How does an antibody grip a surface that mixes positive charges, negative charges and glycine-rich loops with few side chains to hold? That is the problem posed by this target, a protein of unassigned function from Alphaproteobacteria. All structures and binding outcomes here come from computation, not measurement.

Target sequence: MPYTLQRLAAGSYDLLLDGDVVGSVVRSLSKGGDVRGWYAELLEAAPPLPAPFTQEAHRFDTLDDTLAWLGGAQIEGGV

Starting antibody Fv: VH: QVQLVQSGAEVKKPGASVKVSCKAFGYTFTSYGIHWVRQAPGQGLEWVGWINPNSGNTNYAQKFQGRVTMTRDTSISTAYMELSRLRSDDTAVYYCARDDYKLEKLDIWGQGTMVTVSS VL: DIQMTQSPSSVSASVGDRVTIACRASESIDKYLNWYQQRPGKAPQLLIYAASKLQSGVPSRFSGSGSGTDFTLTINSLQPEDFATYYCQQAFQEPFTFGGGTKLEIK

Structure prediction before any mutation:
């Protein structure tokens, strides 16, 4: 089942698997307020972790990279 | 082809409510956000809020919190903005606009709905 | 809230001129800055997103630059259809505030 993202605010998404919130995708800021990267994070990291996660949090340079890593996750719906 | 079509002009008295509709054509309604932006006569643009048409989640500018409600009906690809306890300074053209969530841009705008609040 | 300040509020120019419009954010918005054109009696239209990326169908005489707090919109070789009001908007965090606008008038 593919992941989906639900926008909560600018730079902040719930991460859903099978309709359940399992984590978040959030943008990370530098001290100066510039976008430093993106994190995909699980709410709970009890093994076995849902693929493709291998740890509680994974960092990416861009939102597009994060979506691709999640298997082509769609924002805002059941596409 | 891709367009947002809004409901017609409204004239209201102070204290009343108004509900403006915004119907989407030519794209998957639930895949894009809908923002509401207003413009008082002769003035600039003011952001009111947005709705996620898939989930129904909303975010409103603090100035409108408690007076604005944004909803949608996905079966007819239509978003709504309701503004209550109207005042004369709510007189404005109200626009809906489509948000490409990934690119953070308002790429398609409705034609606008004039709301006039007068005694 | 992030305040967006545009300057100048109005500018007179001739067809063929080069015009630069400035937009300043009260705090860093990285590259999350959009530019819109609004002709009289019409809805705004997107010109530039992500500070410098041209929206599909927008003429290449429009360009945007900047990051952080200071941004510019440049129009090279003005055409008659370019006489309109221009707005910047930050898309970094809610509320997604607009600048006060710059009215570009024919000299």
């Amino acid at each position: 089942m593919p992941y989906t993202l639900q926008r909560l605010a600018a730079g902040s998404y719930d991460l859903l698997l099978d309709g359940d919130v399992v984590g978040s995708v959030v943008r990370s800021l530098s001290k100066g307020g510039d976008v430093r990267g993106w994190y995909a994070e699980l709410l709970e990291a009890a093994p076995p972790l849902p693929a493709p996660f291998t740890q509680e949090a994974h960092r990416f340079d861009t939102l597009d990279d994060t979506l691709a890593w999640l298997g082509g996750a769609q924002i805002e719906g059941g596409v | 082809q891709v367009q947002l079509v809004q409901s017609g002009a409204e004239v209201k008295k102070p204290g009343a409510s108004v509900k403006v509709s915004c119907k989407a054509f030519g794209y998957t309604f639930t895949s894009y956000g809908i923002h509401w932006v207003r413009q008082a006569p002769g003035q600039g643009l003011e952001w009111v809020g947005w709705i996620n048409p898939n989930s129904g989640n909303t975010n409103y500018a603090q100035k409108f919190q408690g007076r604005v409600t944004m909803t949608r009906d996905t079966s007819i690809s239509t978003a709504y903005m309701e503004l209550s306890r109207l005042r004369s300074d709510d007189t404005a053209v109200y626009y809906c606009a489509r948000d490409d969530y990934k690119l953070e841009k308002l790429d398609i705008w409705g034609q606008g709905t004039m709301v006039t609040v007068s005694s | 809230d992030i305040q967006m300040t545009q300057s100048p509020s109005s500018v007179s120019a001739s067809v063929g001129d080069r015009v630069t419009i400035a937009c300043r954010a009260s705090e860093s918005i990285d590259k999350y800055l959009n530019w819109y054109q609004q002709r009289p009696g019409k809805a705004p239209q997107l010109l530039i997103y992500a500070a410098s990326k041209l929206q599909s169908g927008v003429p290449s005489r429009f360009s945007g630059s900047g990051s952080g707090t200071d941004f510019t919109l440049t129009i090279n070789s003005l055409q008659p259809e370019d006489f309109a009001t221009y707005y910047c908007q930050q898309a970094f965090q809610e509320p997604f505030t607009f600048g006060g606008g710059t009215k570009l008038e024919i000299k």

Numbering runs sequentially along each chain, without an antibody scheme. At the start, the heavy chain meets target R7, D64, I75 and E76, while the light chain reaches A9, A10 and the stretch from R27 to V35. Each design is built on and compared with the reference, the best so far.

## Design 1

Q: How does the heavy-chain E104→Q / light-chain F92→S design bind, compared with the start?

A: More weakly, by prediction. Glutamine cannot keep the glutamate's salt bridge to target R7, and serine lacks the ring that lies against target R27 and L29. Either loss could matter, but no reliable structure emerges.

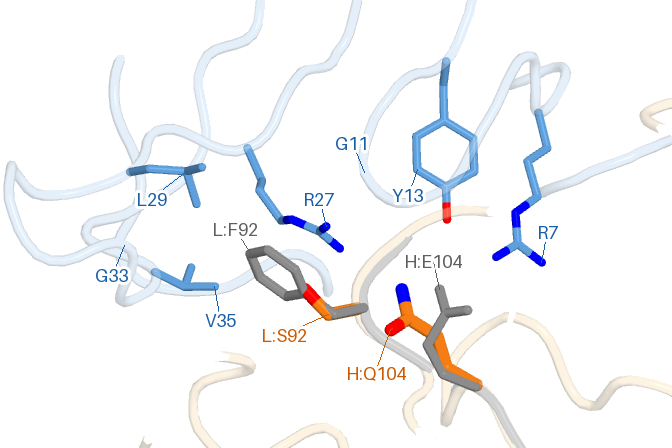
Light-chain F92→S / heavy-chain E104→Q, overlaid on the reference pose near target R7, R27 and L29, with old side chains gray, new ones orange and target residues blue. Each close-up shows one of several predicted models, with close polar atoms joined by dashes; the text follows the consensus of the predictions, so the two can differ.

## Design 2

Q: How would you describe the impact of heavy-chain Y101→M / E104→D?

A: Positive, the prediction says, and this becomes the reference. Methionine keeps tyrosine's contact with target R7, gives up I75 and E76, and adds a backbone hydrogen bond to Y13. Aspartate preserves the R7 salt bridge, and light-chain Y32 now meets target R27. Neither mutation can claim the gain alone.

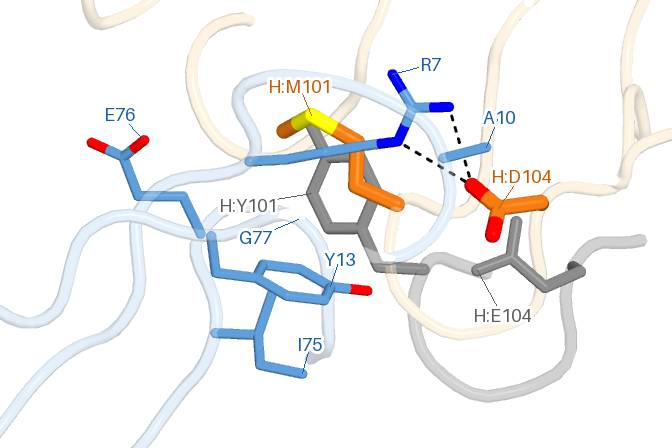
Heavy-chain Y101→M / E104→D beside target R7, Y13, I75 and E76.

## Design 3

Q: Would light-chain S28→R / D30→S disrupt binding?

A: No, predicted binding looks undisturbed, and the reference stays. Arginine turns a hydrogen bond with target D34 into a salt bridge, while serine removes a like charge near D34 but only grazes V35. Better charge matching brings no evident net benefit.

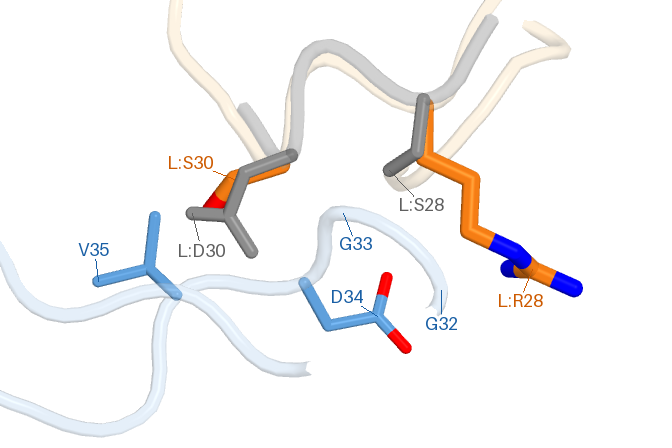
Light-chain S28→R / D30→S beside target G33, D34 and V35.

## Design 4

Q: Does binding rise after heavy-chain M101→Y / light-chain D30→R?

A: No, it is predicted to fall sharply, with no dependable pose. Tyrosine already fits in the starting design, so suspicion falls on the long arginine beside target V35, although tyrosine may also pair poorly with heavy-chain D104.

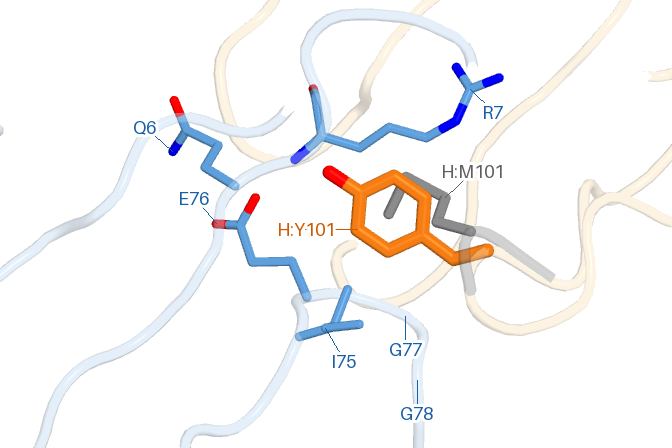
Heavy-chain M101→Y, overlaid on the reference pose near target R7, I75 and E76.

## Design 5

Q: With heavy-chain N54→R / M101→D / light-chain F96→W, would the binder hold on more firmly?

A: No, far less firmly, as computed. The original residues contact target E76, R7 and A10, respectively. Two new charges and a larger ring alter all three spots, and the complex is too uncertain to assign blame.

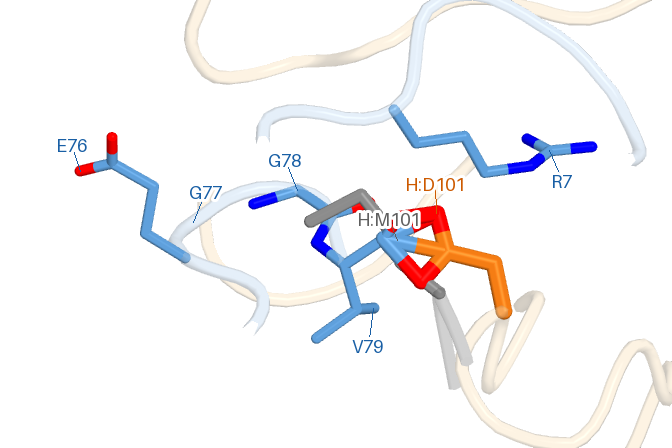
Heavy-chain M101→D near target R7 and E76.

## Design 6

Q: How does heavy-chain S31→T / N59→W / light-chain Q93→W compare with the reference?

A: It is predicted to bind more weakly. Threonine extends backbone hydrogen bonding from target G77 to G78, the light-chain tryptophan reaches target L29, and the heavy-chain one merely brushes L8 and A9. However, light-chain E94 loses the salt bridge it makes to target R7 in the reference, which may outweigh those additions.

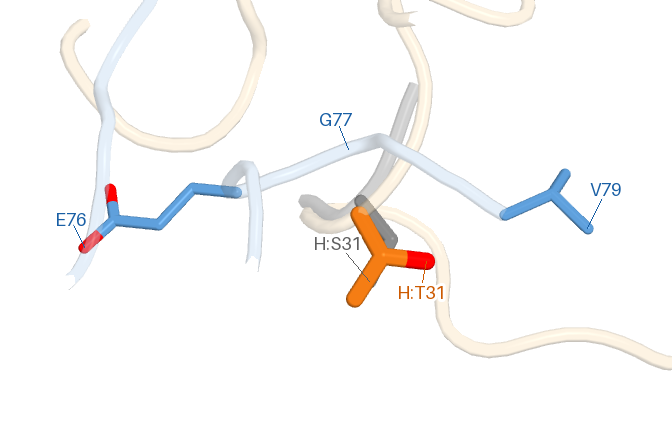
Heavy-chain S31→T near target E76, G77 and V79.

## Design 7

Q: What impact would you expect from heavy-chain S31→M / N57→Q / light-chain E94→I?

A: A strongly negative one is predicted. Isoleucine can reproduce neither the glutamate's salt bridge to target R7 nor its hydrogen bond to the A10 backbone. That is a plausible cause, unproven with three mutations and no trustworthy structure.

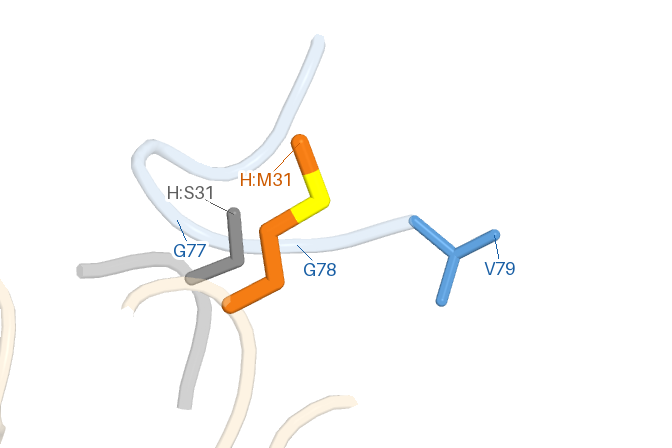
Heavy-chain S31→M near target G77, G78 and V79.

## Design 8

Q: Would heavy-chain W50→Y / N57→Y / D99→Y disrupt binding?

A: Yes, modelled binding suffers. Target R7 loses two partners, the tryptophan resting against it and the aspartate pairing with its charge. Where the tyrosines settle is unresolved.

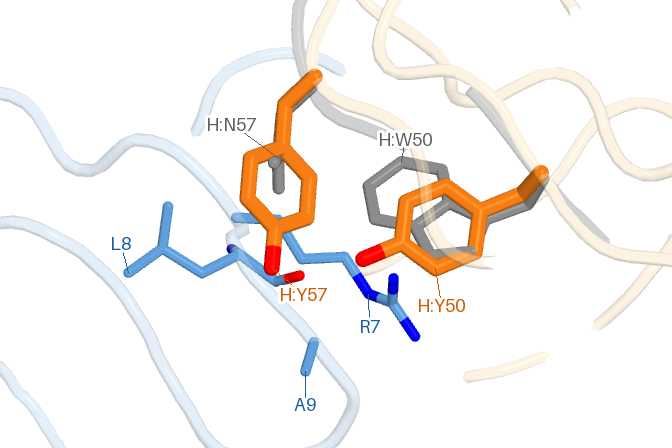
Heavy-chain W50→Y / N57→Y, overlaid on the reference pose near target R7, L8 and A9.

## Design 9

Q: Does binding increase with heavy-chain N59→Y / D99→W?

A: No, the prediction drops steeply. The asparagine hardly reaches target A9, whereas the aspartate pairs with R7. A bulky aromatic at heavy-chain 99 may crowd that arginine, though no firm pose confirms it.

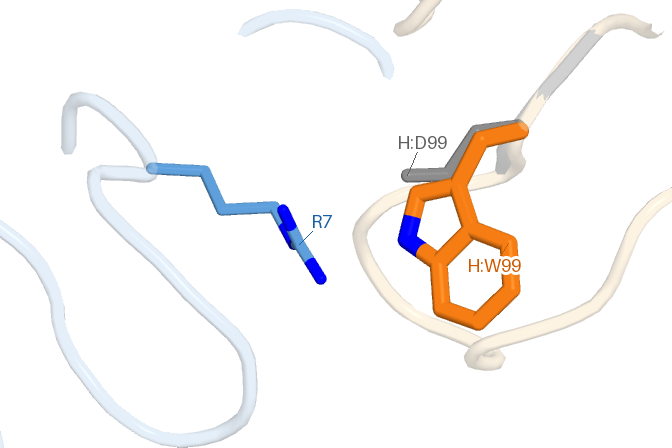
Heavy-chain D99→W, overlaid on the reference pose beside target R7.

## Design 10

Q: Would heavy-chain W50→Y / light-chain Y32→W / E94→V give a firmer hold?

A: No, a much looser one is expected. The replaced rings touch target R7, R27 and V35, and valine removes the glutamate's polar links to R7 and A10. The new arrangement is uncertain, but again a setback accompanies the loss of light-chain E94.

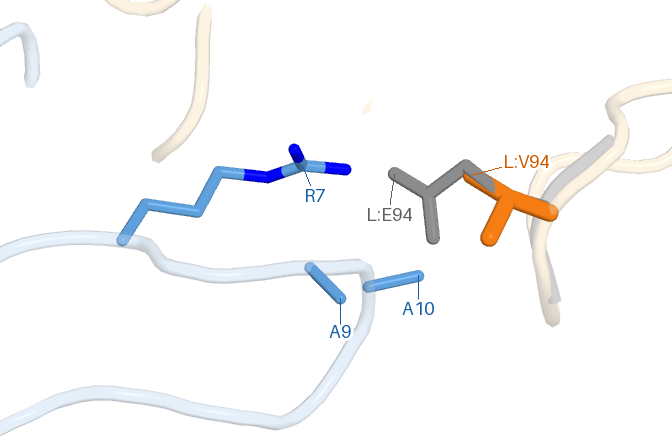
Light-chain E94→V, overlaid on the reference pose near target R7, A9 and A10.

## Design 11

Q: How well does the heavy-chain S31→H / M101→E design bind?

A: Far more weakly than the reference, by prediction, and without a convincing pose. An acid near target R7 sounds attractive, yet both designs with one at heavy-chain 101 fare badly. Perhaps nearby target E76 repels it, though each carries other mutations.

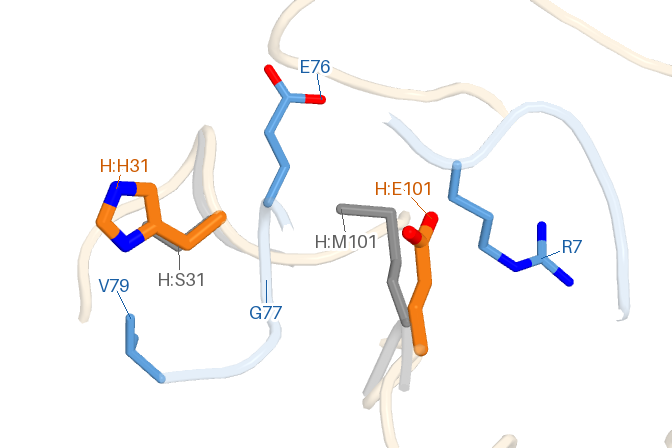
Heavy-chain S31→H / M101→E, overlaid on the reference pose near target R7, E76 and G77.

## Design 12

Q: What is the effect of heavy-chain S55→I / D99→S?

A: Favorable, as computed, and both mutations carry forward. Isoleucine exchanges packing against target Q6 for light touches along Q6 to L8, while the new serine gives up the R7 salt bridge, evidently a dispensable one. Heavy-chain M101 and K102 gain target I75 and L63, respectively, as light-chain Y32 leaves R27. The benefit may come from this resettling, since the mutated residues' contacts do not explain it.

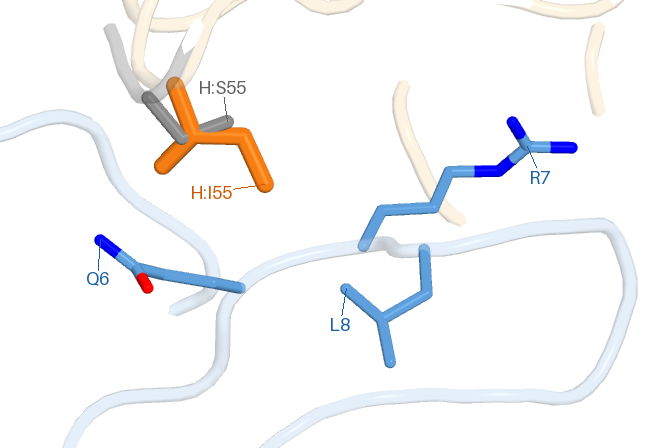
Heavy-chain S55→I beside target Q6, R7 and L8.

## Design 13

Q: Would heavy-chain K102→V / light-chain S28→Y harm binding?

A: No, predicted binding is about unchanged, so the reference stands. Valine keeps target L63 but loses I75 and the D64 salt bridge. Tyrosine replaces a hydrogen bond to target D34 with packing, and heavy-chain S31 regains its backbone bond to target G77, possibly compensating.

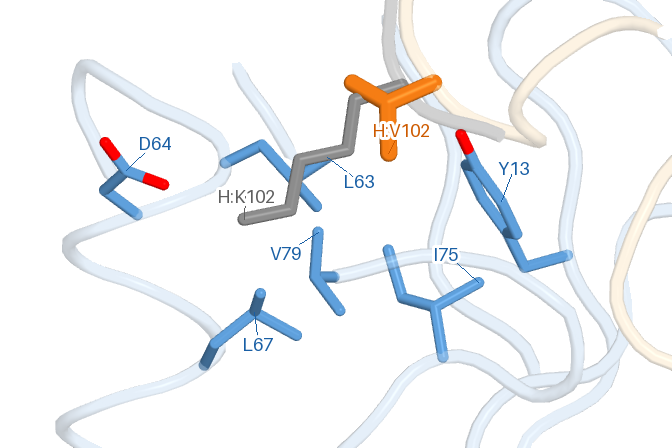
Heavy-chain K102→V near target L63, D64 and I75.

## Design 14

Q: Does binding rise with heavy-chain K102→M / light-chain F92→D?

A: No, it falls in the prediction. Methionine retains target L63 and I75 without the D64 bridge. Aspartate gains salt bridges to target R27 and R36 but surrenders the ring's packing against R27 and L29, and light-chain S28 loses its bond to D34. Added charge pairs seem a poor substitute for that aromatic surface.

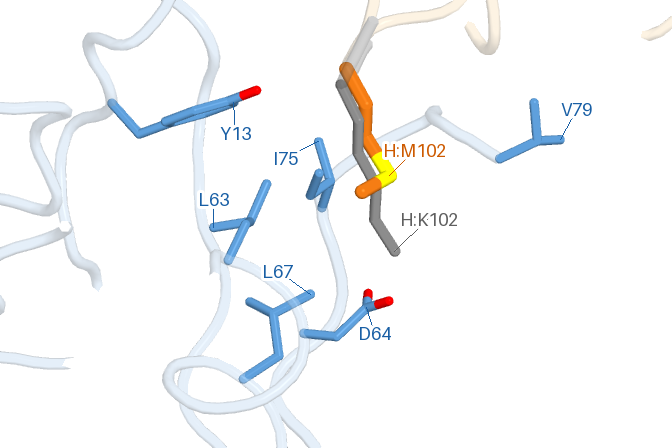
Heavy-chain K102→M near target L63, D64 and I75.

## Design 15

Q: Given heavy-chain N54→L / M101→L, would the grip be firmer?

A: No, the modelled grip is about as firm, and neither mutation is kept. The first leucine makes fuller contact with target E76. The second preserves methionine's contacts and adds a backbone hydrogen bond to target R7, suggesting that either aliphatic side chain serves.

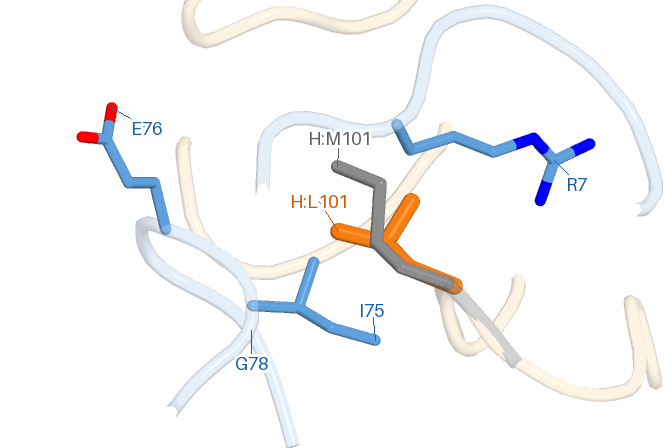
Heavy-chain M101→L beside target R7 and I75.

## Design 16

Q: How does heavy-chain K102→G / light-chain S28→I bind relative to the reference?

A: More weakly, as computed. Glycine forfeits the salt bridge to target D64 and nearly all packing against L63 and I75. Isoleucine loses the hydrogen bond to target D34 and only skims that loop, so both patches thin out together.

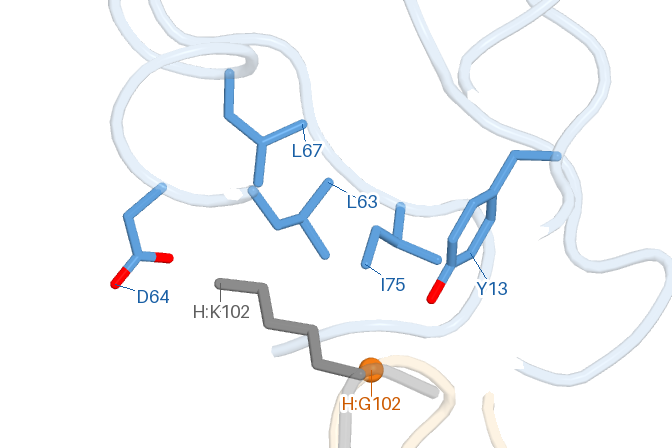
Heavy-chain K102→G near target Y13, L63, D64 and I75.

## Design 17

Q: How would you judge the impact of heavy-chain S31→R / S99→L / D104→E?

A: Strongly positive, by prediction, making this the reference. Leucine lies against target R7 where serine has no stable contact, glutamate keeps the R7 salt bridge while reaching A10, and arginine just brushes E76 to G78. Light-chain Y32 recovers target R27, heavy-chain K102 trades L63 for L67, and heavy-chain M101 leaves I75. Closer packing around R7 is a plausible explanation, though no mutation is tested alone.

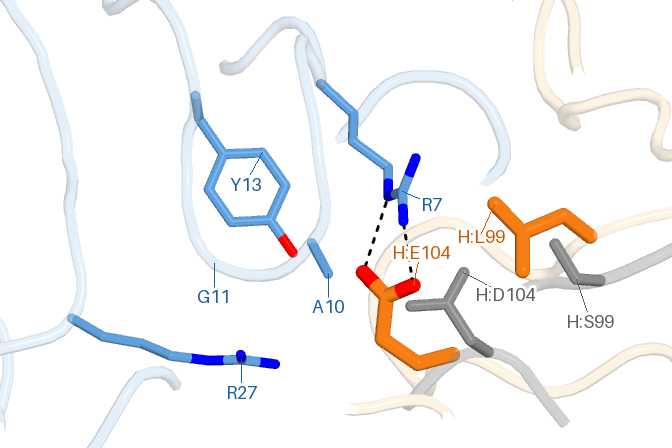
Heavy-chain S99→L / D104→E around target R7 and A10.

## What the predictions favor

Design 17 is the best overall, with a confidently modelled interface and predicted binding far above the start. Its net mutations are heavy-chain S31→R / S55→I / D99→L / Y101→M.

Final sequence: VH: QVQLVQSGAEVKKPGASVKVSCKAFGYTFTRYGIHWVRQAPGQGLEWVGWINPNIGNTNYAQKFQGRVTMTRDTSISTAYMELSRLRSDDTAVYYCARLDMKLEKLDIWGQGTMVTVSS VL: DIQMTQSPSSVSASVGDRVTIACRASESIDKYLNWYQQRPGKAPQLLIYAASKLQSGVPSRFSGSGSGTDFTLTINSLQPEDFATYYCQQAFQEPFTFGGGTKLEIK

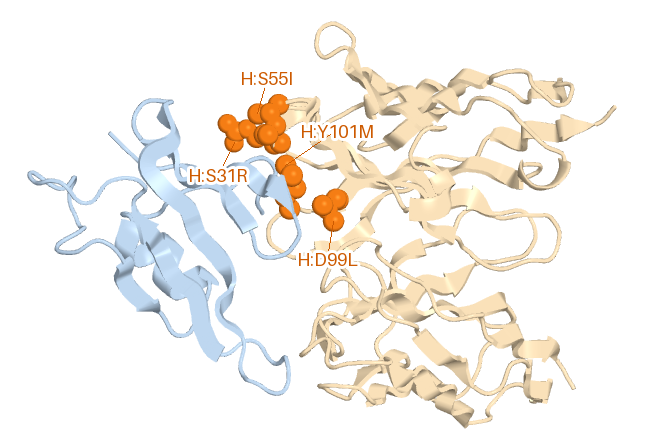
The final complex, with the target pale blue, the binder pale orange and side chains that differ from the start as orange spheres.

Above all, the predictions favor surrounding target R7 with both charge and packing: acids at heavy-chain 104 and light-chain 94, tryptophan at heavy-chain 50, and aliphatic side chains at heavy-chain 99 and 101. They also favor an aromatic ring at light-chain 92 against target R27 and L29, and enough side chain at heavy-chain 102 to reach the target helix at L63 or L67.

They disfavor large aromatics at heavy-chain 99, acids at heavy-chain 101, glycine at heavy-chain 102, nonpolar replacements for light-chain E94 and small polar ones for light-chain F92. Each preference is inferred from combined mutations, and an extra salt bridge is no guarantee of better predicted binding.